# Design review: a minibinder for a Paenibacillus DUF86 protein

A tyrosine on one helix of the target, a DUF86 domain-containing protein from Paenibacillus, marks the hydrophobic patch where helix 3 of an 80-residue minibinder rests. All structures here are computed, and every change in binding is predicted rather than measured.

Target: MIFSRIVDNFQYLVSLIREILVVKPEILHNKQPTILIEQILKADSIDALLKETIESKVSELSNKGFGNIEEWCISKGIPLAVDKEDKMKIVESIAIRNIIVHNRCIVDEKYIKAVPDSKFLVGSLRELEVNDLYNMINTLTKLVTETDNKSIEKFSLTRTKINKEEF

Starting binder: RKLKYLTFKLLKELYESIKEAIEYLDEEFDDDDDDEIKELVRRMKKAAEEAEDTDDPDAYRAFFRKVQRLFEELIERLRQ

Co-folded model of the target and the binder:
Amino acid sequence: MIFSRIVDNFQYLVSLIREILVVKPEILHNKQPTILIEQILKADSIDALLKETIESKVSELSNKGFGNIEEWCISKGIPLAVDKEDKMKIVESIAIRNIIVHNRCIVDEKYIKAVPDSKFLVGSLRELEVNDLYNMINTLTKLVTETDNKSIEKFSLTRTKINKEEF
Amino acid sequence: RKLKYLTFKLLKELYESIKEAIEYLDEEFDDDDDDEIKELVRRMKKAAEEAEDTDDPDAYRAFFRKVQRLFEELIERLRQ
Repeated sequence: MIFSRIVDNFQYLVSLIREILVVKPEILHNKQPTILIEQILKADSIDALLKETIESKVSELSNKGFGNIEEWCISKGIPLAVDKEDKMKIVESIAIRNIIVHNRCIVDEKYIKAVPDSKFLVGSLRELEVNDLYNMINTLTKLVTETDNKSIEKFSLTRTKINKEEF
Repeated sequence: RKLKYLTFKLLKELYESIKEAIEYLDEEFDDDDDDEIKELVRRMKKAAEEAEDTDDPDAYRAFFRKVQRLFEELIERLRQ
């Protein structure tokens, strides 16, 4: 269970996008929103339809590389806080997560394609180092906190104290 | 619509993830390691305790900044 949350860094990106879409679903608007009547009639509620629409978009984005997700966010005005150096670290973190989940931590060709400067060779174990943990934490902290601040400012949102019992 | 769930919920989830990472560091470094490395990890653990159960997003942000600086110092010490 060690590393399980921080290594699953892609989940934070997906969660960040999903929470933004929950607050501002207008981002999903296209030029010709033509589907609503049949889907409304089939849905248990408007909230269920919205949730399904958000999750469908999140799933679609999840099948794309980070660069495509970043471009989509820019095109939709989502102020994703990622500089160039952080992007490279995020891409490597995702590649590490993928071989942990799918290839028993063994470097494959897909990893090398994502991380061409890798000091780890195909077929070797990608040992997690403390510096990898630092890079994951540093980039996730910046991604979450800075994008949250930028979103609040861009959309003129107000922070509200949270009572745990009410929420 | 107000953005209180994005601000607090994600900060809390990130706090829990960083707390888990700090627990890993505490297990990774034992009595054979440099006393300053152990002290840096102890300070990270104390920072996590100070932010536990907060209802203030700024307390989470202060925790993140503190851990980031302590962790950076830890990395520099490991490189020697």

That tyrosine is Y134, and target V130, L133 and I137 complete the patch. Binder helix 1 runs alongside, from target E19 and D148 toward I2 and R5. Each variant is built on the reference, the best design so far, which is initially the starting binder. Replacements are always in the binder.

1. L10A/E39D trims a helix 1 leucine lying against target S15, L16 and E19, and shortens a helix 2 glutamate outside the interface. Due to this pair, the predicted interaction is reinforced, and the variant becomes the reference. A10 retains target L16, while binder E13 gains packing on target Y12 and a hydrogen bond to S15. The smaller side chain may let helix 1 settle better.

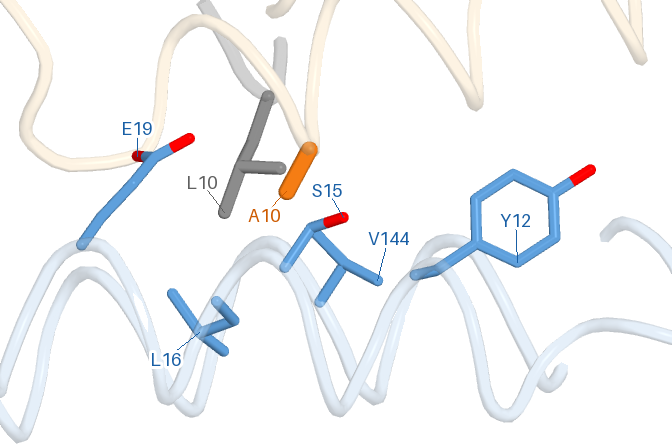
L10A, with the old side chain in gray, the new in orange, and target Y12, S15, L16, E19 and V144 in blue. The close-ups each come from a single predicted structure, whose polar contacts are dashed; the text follows the consensus of the predictions, so the two can differ.

2. T7I/L11V alters helix 1, where T7 touches target L16 and hydrogen-bonds to D148 and E19, and L11 grazes target V144 and T145. According to the prediction, the pair makes the binder worse at holding the target. I7 packs more widely but forms neither hydrogen bond. A larger, nonpolar group may be a poor match for these acidic neighbors.

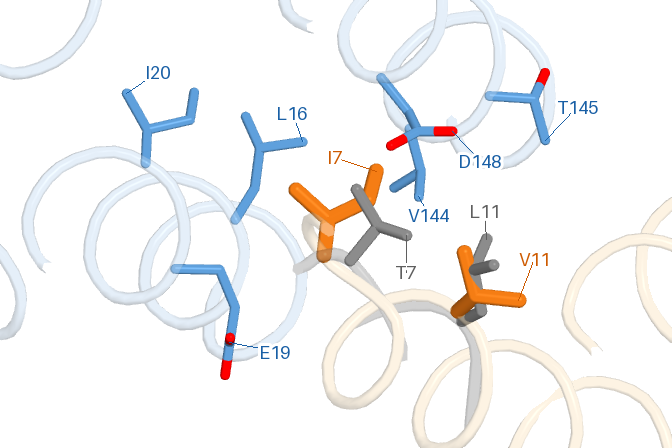
T7I/L11V beside target L16, E19, V144, T145 and D148.

3. E13Q/L25K neutralizes the helix 1 glutamate contacting target Y12 and S15, and puts a charge where leucine meets target V130. This binder is a far weaker predicted hit than the reference. No reliable arrangement of the complex emerges, so contacts cannot explain the result. Lysine at a hydrophobic patch is one plausible cost.

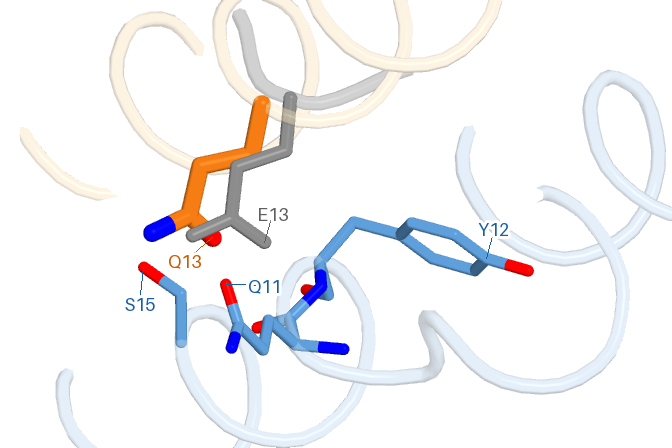
E13Q with target Q11, Y12 and S15.

4. T7H/Y24V replaces the threonine bonded to target D148 and, further along helix 1, a tyrosine resting on target I2 and L133. Due to these replacements, the modelled interaction is undermined. H7 still bonds to target D148 and reaches I20, while V24 loses target L133. Either crowding at position 7 or reduced coverage at 24 could be responsible.

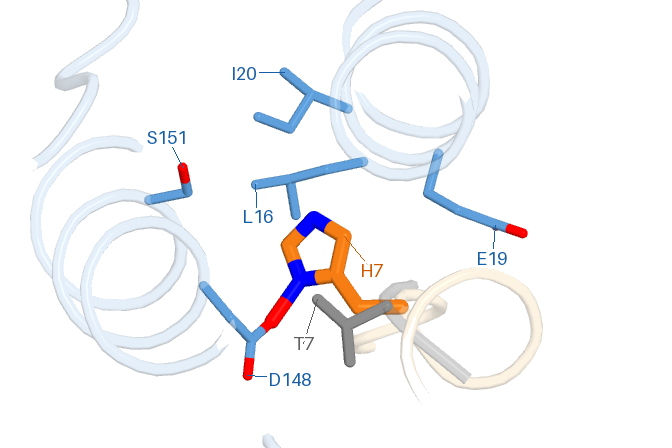
T7H among target L16, E19, I20 and D148.

5. L3H/Q68N changes a loop leucine touching target L157, T158 and T160, and a helix 3 glutamine bonded to target N138. The prediction has the binder holding the target better, and this becomes the reference. H3 only brushes target T160, but N68 hydrogen-bonds to both target N138 and T141. The shorter amide seems to suit this polar pair, although its effect is not isolated.

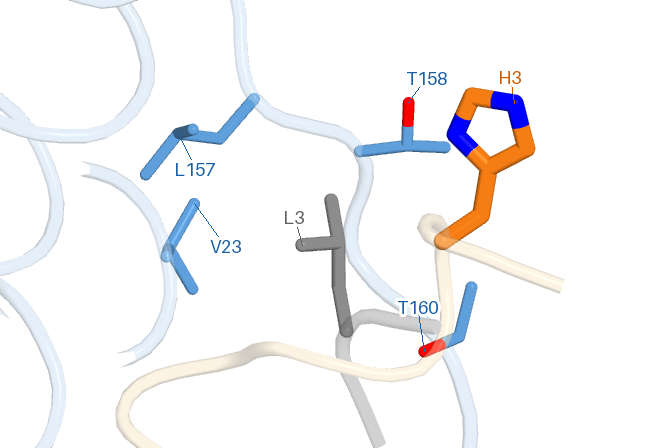
L3H near target V23, L157, T158 and T160.

6. Y24S/F71M removes the helix 1 ring on target I2, F3 and L133, and the helix 3 ring spanning the Y134 patch. The result is a predicted hit comparable to the reference, which stays. S24 hydrogen-bonds to target R5, M71 retains target L133 and Y134, and binder E72 bonds to that tyrosine. New polar contacts may offset the lost packing.

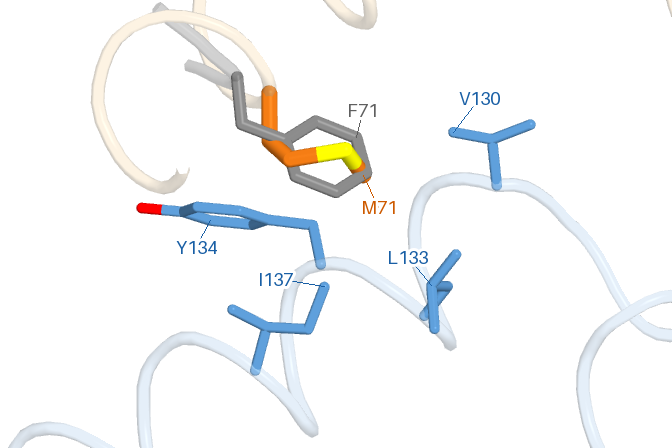
F71M with target V130, L133, Y134 and I137.

7. D58A/L74P replaces helix 3 residues in marginal contact with target R159 and V130, respectively. Due to this pair, the computed interaction is severely undermined. Neither new residue keeps a stable contact, and binder A21 and Y24 lose target L133. Proline cannot donate a backbone hydrogen bond and probably distorts the helix.

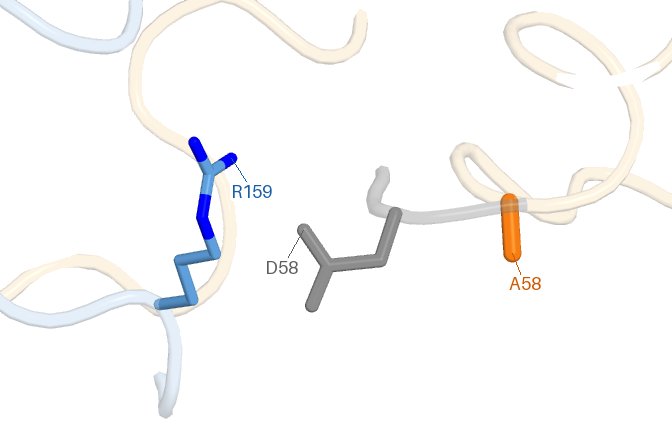
D58A and target R159.

8. I75W/L78A enlarges a helix 3 isoleucine on target V130, N131 and Y134, and shrinks a leucine on target V130. According to the prediction, the binder becomes much worse at holding the target. W75 bonds to target N131 but leaves Y134, and A78 falls out of contact. The new bond apparently cannot make up for a close nonpolar fit.

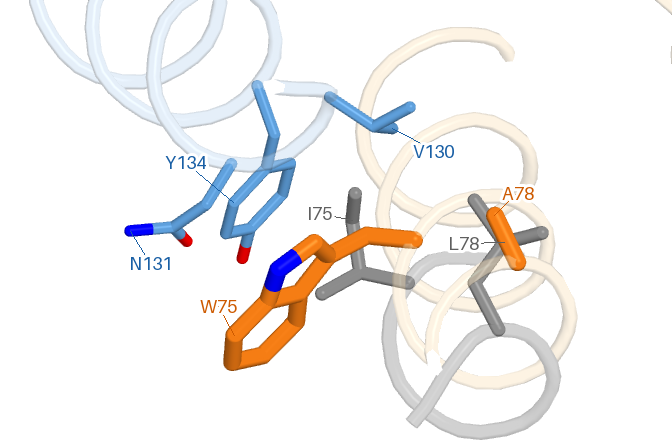
I75W/L78A beside target V130, N131 and Y134.

9. T7Y/Y24W adds bulk in helix 1, where threonine meets target L16, E19 and D148, and tyrosine meets target I2, F3 and L133. This binder is a weaker predicted hit than the reference. Y7 reaches target I152 and L157 without threonine's hydrogen bonds, and W24 loses target F3. With variants 2 and 4, this suggests that position 7 disfavors larger residues.

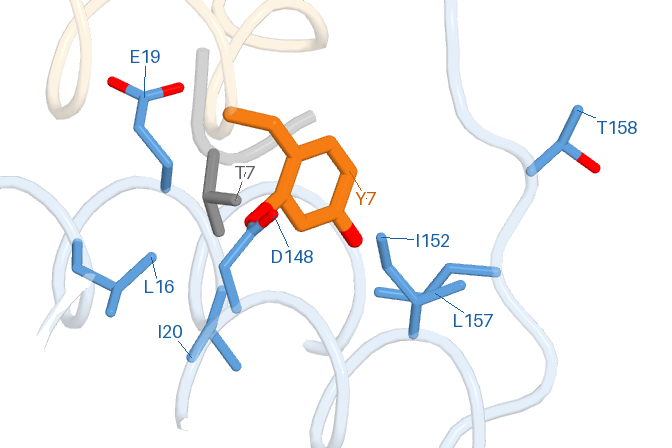
T7Y among target L16, E19, D148, I152 and L157.

10. A10Y/I75F puts rings in place of the alanine against target S15 and L16 and the isoleucine on target V130, N131 and Y134. Due to these replacements, the predicted interaction is greatly weakened. Y10 trades target L16 for Y12, which binder E13, L14 and S17 no longer contact. F75 keeps only target N131. Both rings may be too large for their sites.

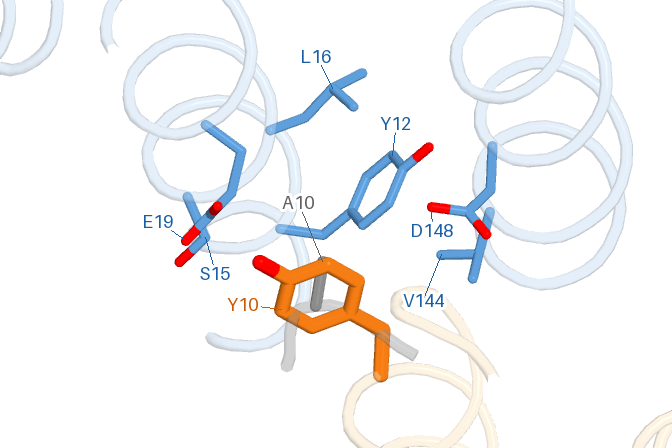
A10Y with target Y12, S15, L16 and E19.

11. K9H/F71Y replaces a helix 1 lysine that has a backbone hydrogen bond with target E19, and adds a hydroxyl to the ring on the Y134 patch. The prediction makes this binder far worse at holding the target. Both positions keep their partners, so local contacts explain little. Burying the hydroxyl may be costly, and binder A21, Y24 and L25 each lose some packing.

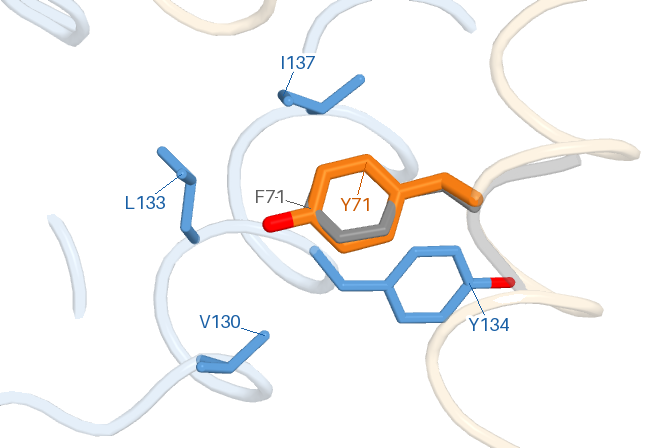
F71Y against target V130, L133, Y134 and I137.

12. A10G/L14Q removes the methyl facing target S15 and L16, and puts an amide where a helix 1 leucine sits among target Y12, L140, T141 and V144. The predicted hit is much weaker than the reference. The binder shifts, G10 makes only glancing contact, and Q14 bonds to target T141 but loses L140 and V144. Polarity in this pocket and glycine's flexibility could both contribute.

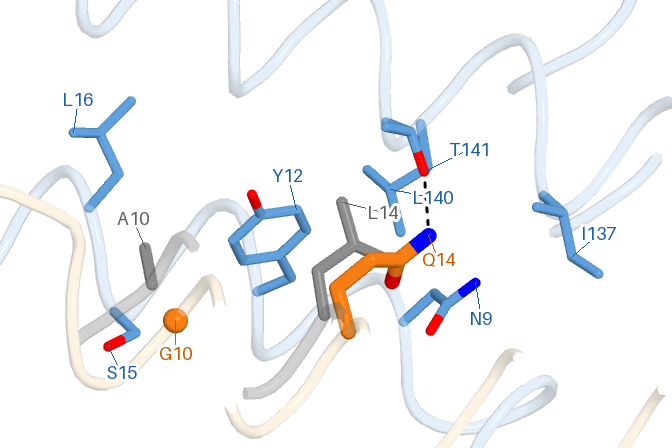
A10G/L14Q near target Y12, S15, L16, L140 and T141.

13. R61Q/F71M changes the helix 3 arginine that forms a salt bridge with target D148 and contacts T145 and N149, along with the phenylalanine on the Y134 patch. Due to this pair, the modelled interaction is undermined. Q61 has just a hydrogen bond to target D148, and M71 touches only target Y134. The lost salt bridge is a likely cost, though methionine also lacks the possible compensation seen in variant 6.

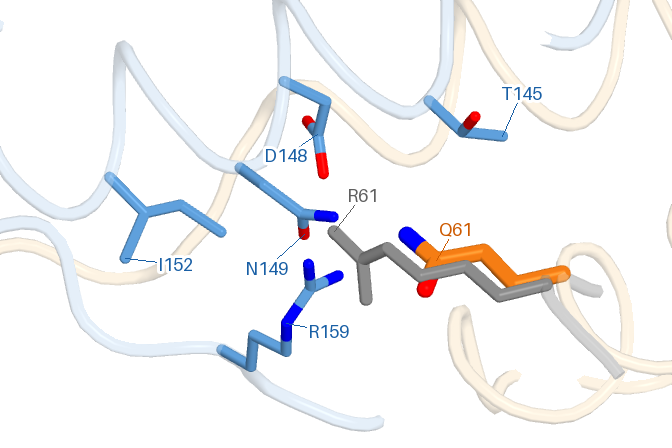
R61Q with target T145, D148, N149 and R159.

14. D55E/F71H lengthens a loop aspartate paired with target K161 and swaps the phenylalanine on the Y134 patch for histidine. According to the prediction, the binder holds the target far less well. Its placement is too uncertain to assign contacts. As in variant 11, a more polar ring may suit the patch poorly.

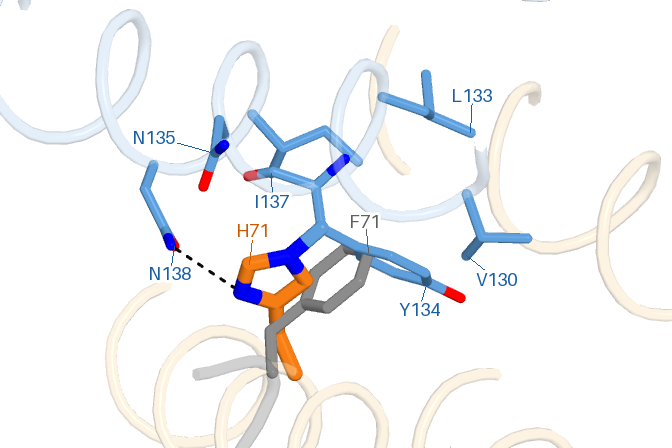
F71H with target V130, L133, Y134 and I137.

15. L6S/E72K replaces a loop leucine skimming target E19 and V23, and reverses a helix 3 charge against target Y134. This binder is a stronger predicted hit than the reference and takes its place. S6 makes little contact and K72 stays on target Y134, but binder Y5 now packs against target E19 and I20 and bonds to D148, as binder T7 gives up that bond. The benefit may come indirectly from a rearranged loop.

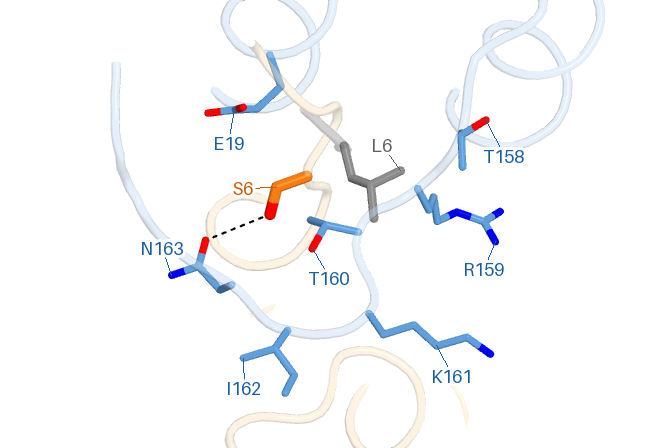
L6S near target E19, T158, R159 and T160.

16. F8L/K9R alters a helix 1 phenylalanine on target N163 and a lysine lightly touching target S15 and E165. The predicted interaction is essentially undisturbed, and the reference stays. L8 has no lasting contact and R9 approaches the like charge of target R18, while binder Y5 gains target L16 and T158. These positions appear peripheral.

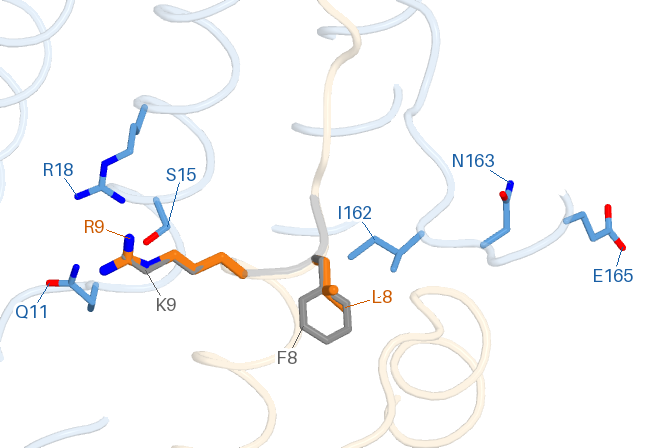
F8L/K9R beside target S15, R18, N163 and E165.

17. E20D/K72R shortens the helix 1 glutamate that touches target I2 and pairs with R5, and exchanges the lysine on target Y134. According to the prediction, the binder is about as good at holding the target, so the reference is kept. Both packing contacts survive, but the salt bridge goes, suggesting that it adds little.

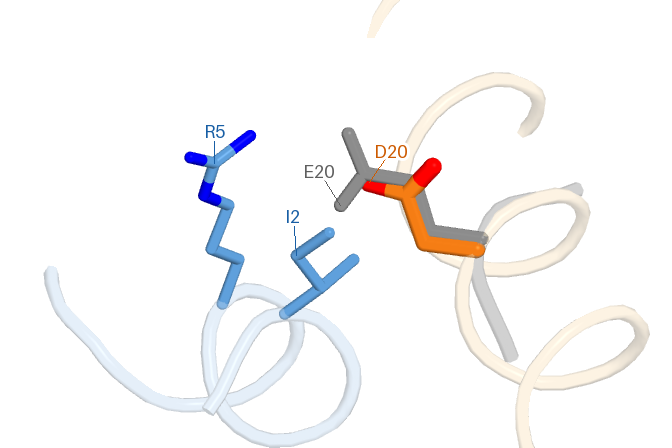
E20D with target I2 and R5.

The best design is variant 15, which carries L3H/L6S/L10A/E39D/Q68N/E72K. It is predicted to bind far better than the start, with a confidently modelled interface.

Final binder: RKHKYSTFKALKELYESIKEAIEYLDEEFDDDDDDEIKDLVRRMKKAAEEAEDTDDPDAYRAFFRKVNRLFKELIERLRQ

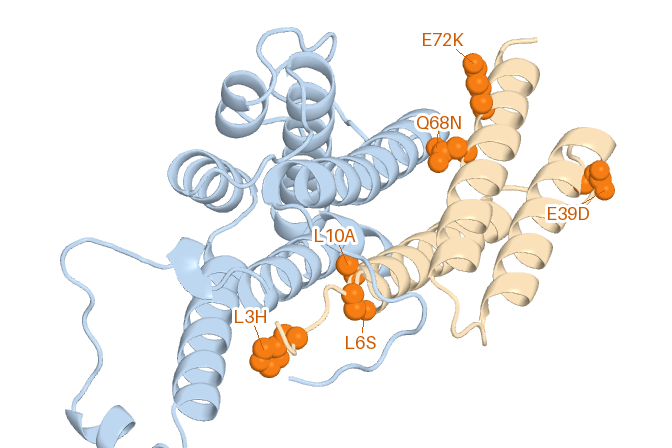
The final complex, with the target in pale blue, the binder in pale orange, and side chains that differ from the start as orange spheres.

Because replacements come in pairs, preferences at single positions are inferences. The predictions favor a nonpolar core, with binder F71, I75, L78 and L25 over the target's Y134 patch and binder L14 among target Y12, L140 and V144. They favor a small alanine at binder position 10, a short amide at 68 for target N138 and T141, and arginine at 61 for target D148. Near that aspartate, they favor a compact binder T7 and a loop that lets binder Y5 lie against target I20, V23, I152 and L157. Binder positions 8, 9 and 20 appear more tolerant. The predictions argue against polar rings at 71, bulky rings at 7, 10 or 75, polar side chains at 14 or 25, and proline or glycine within the contacting helices.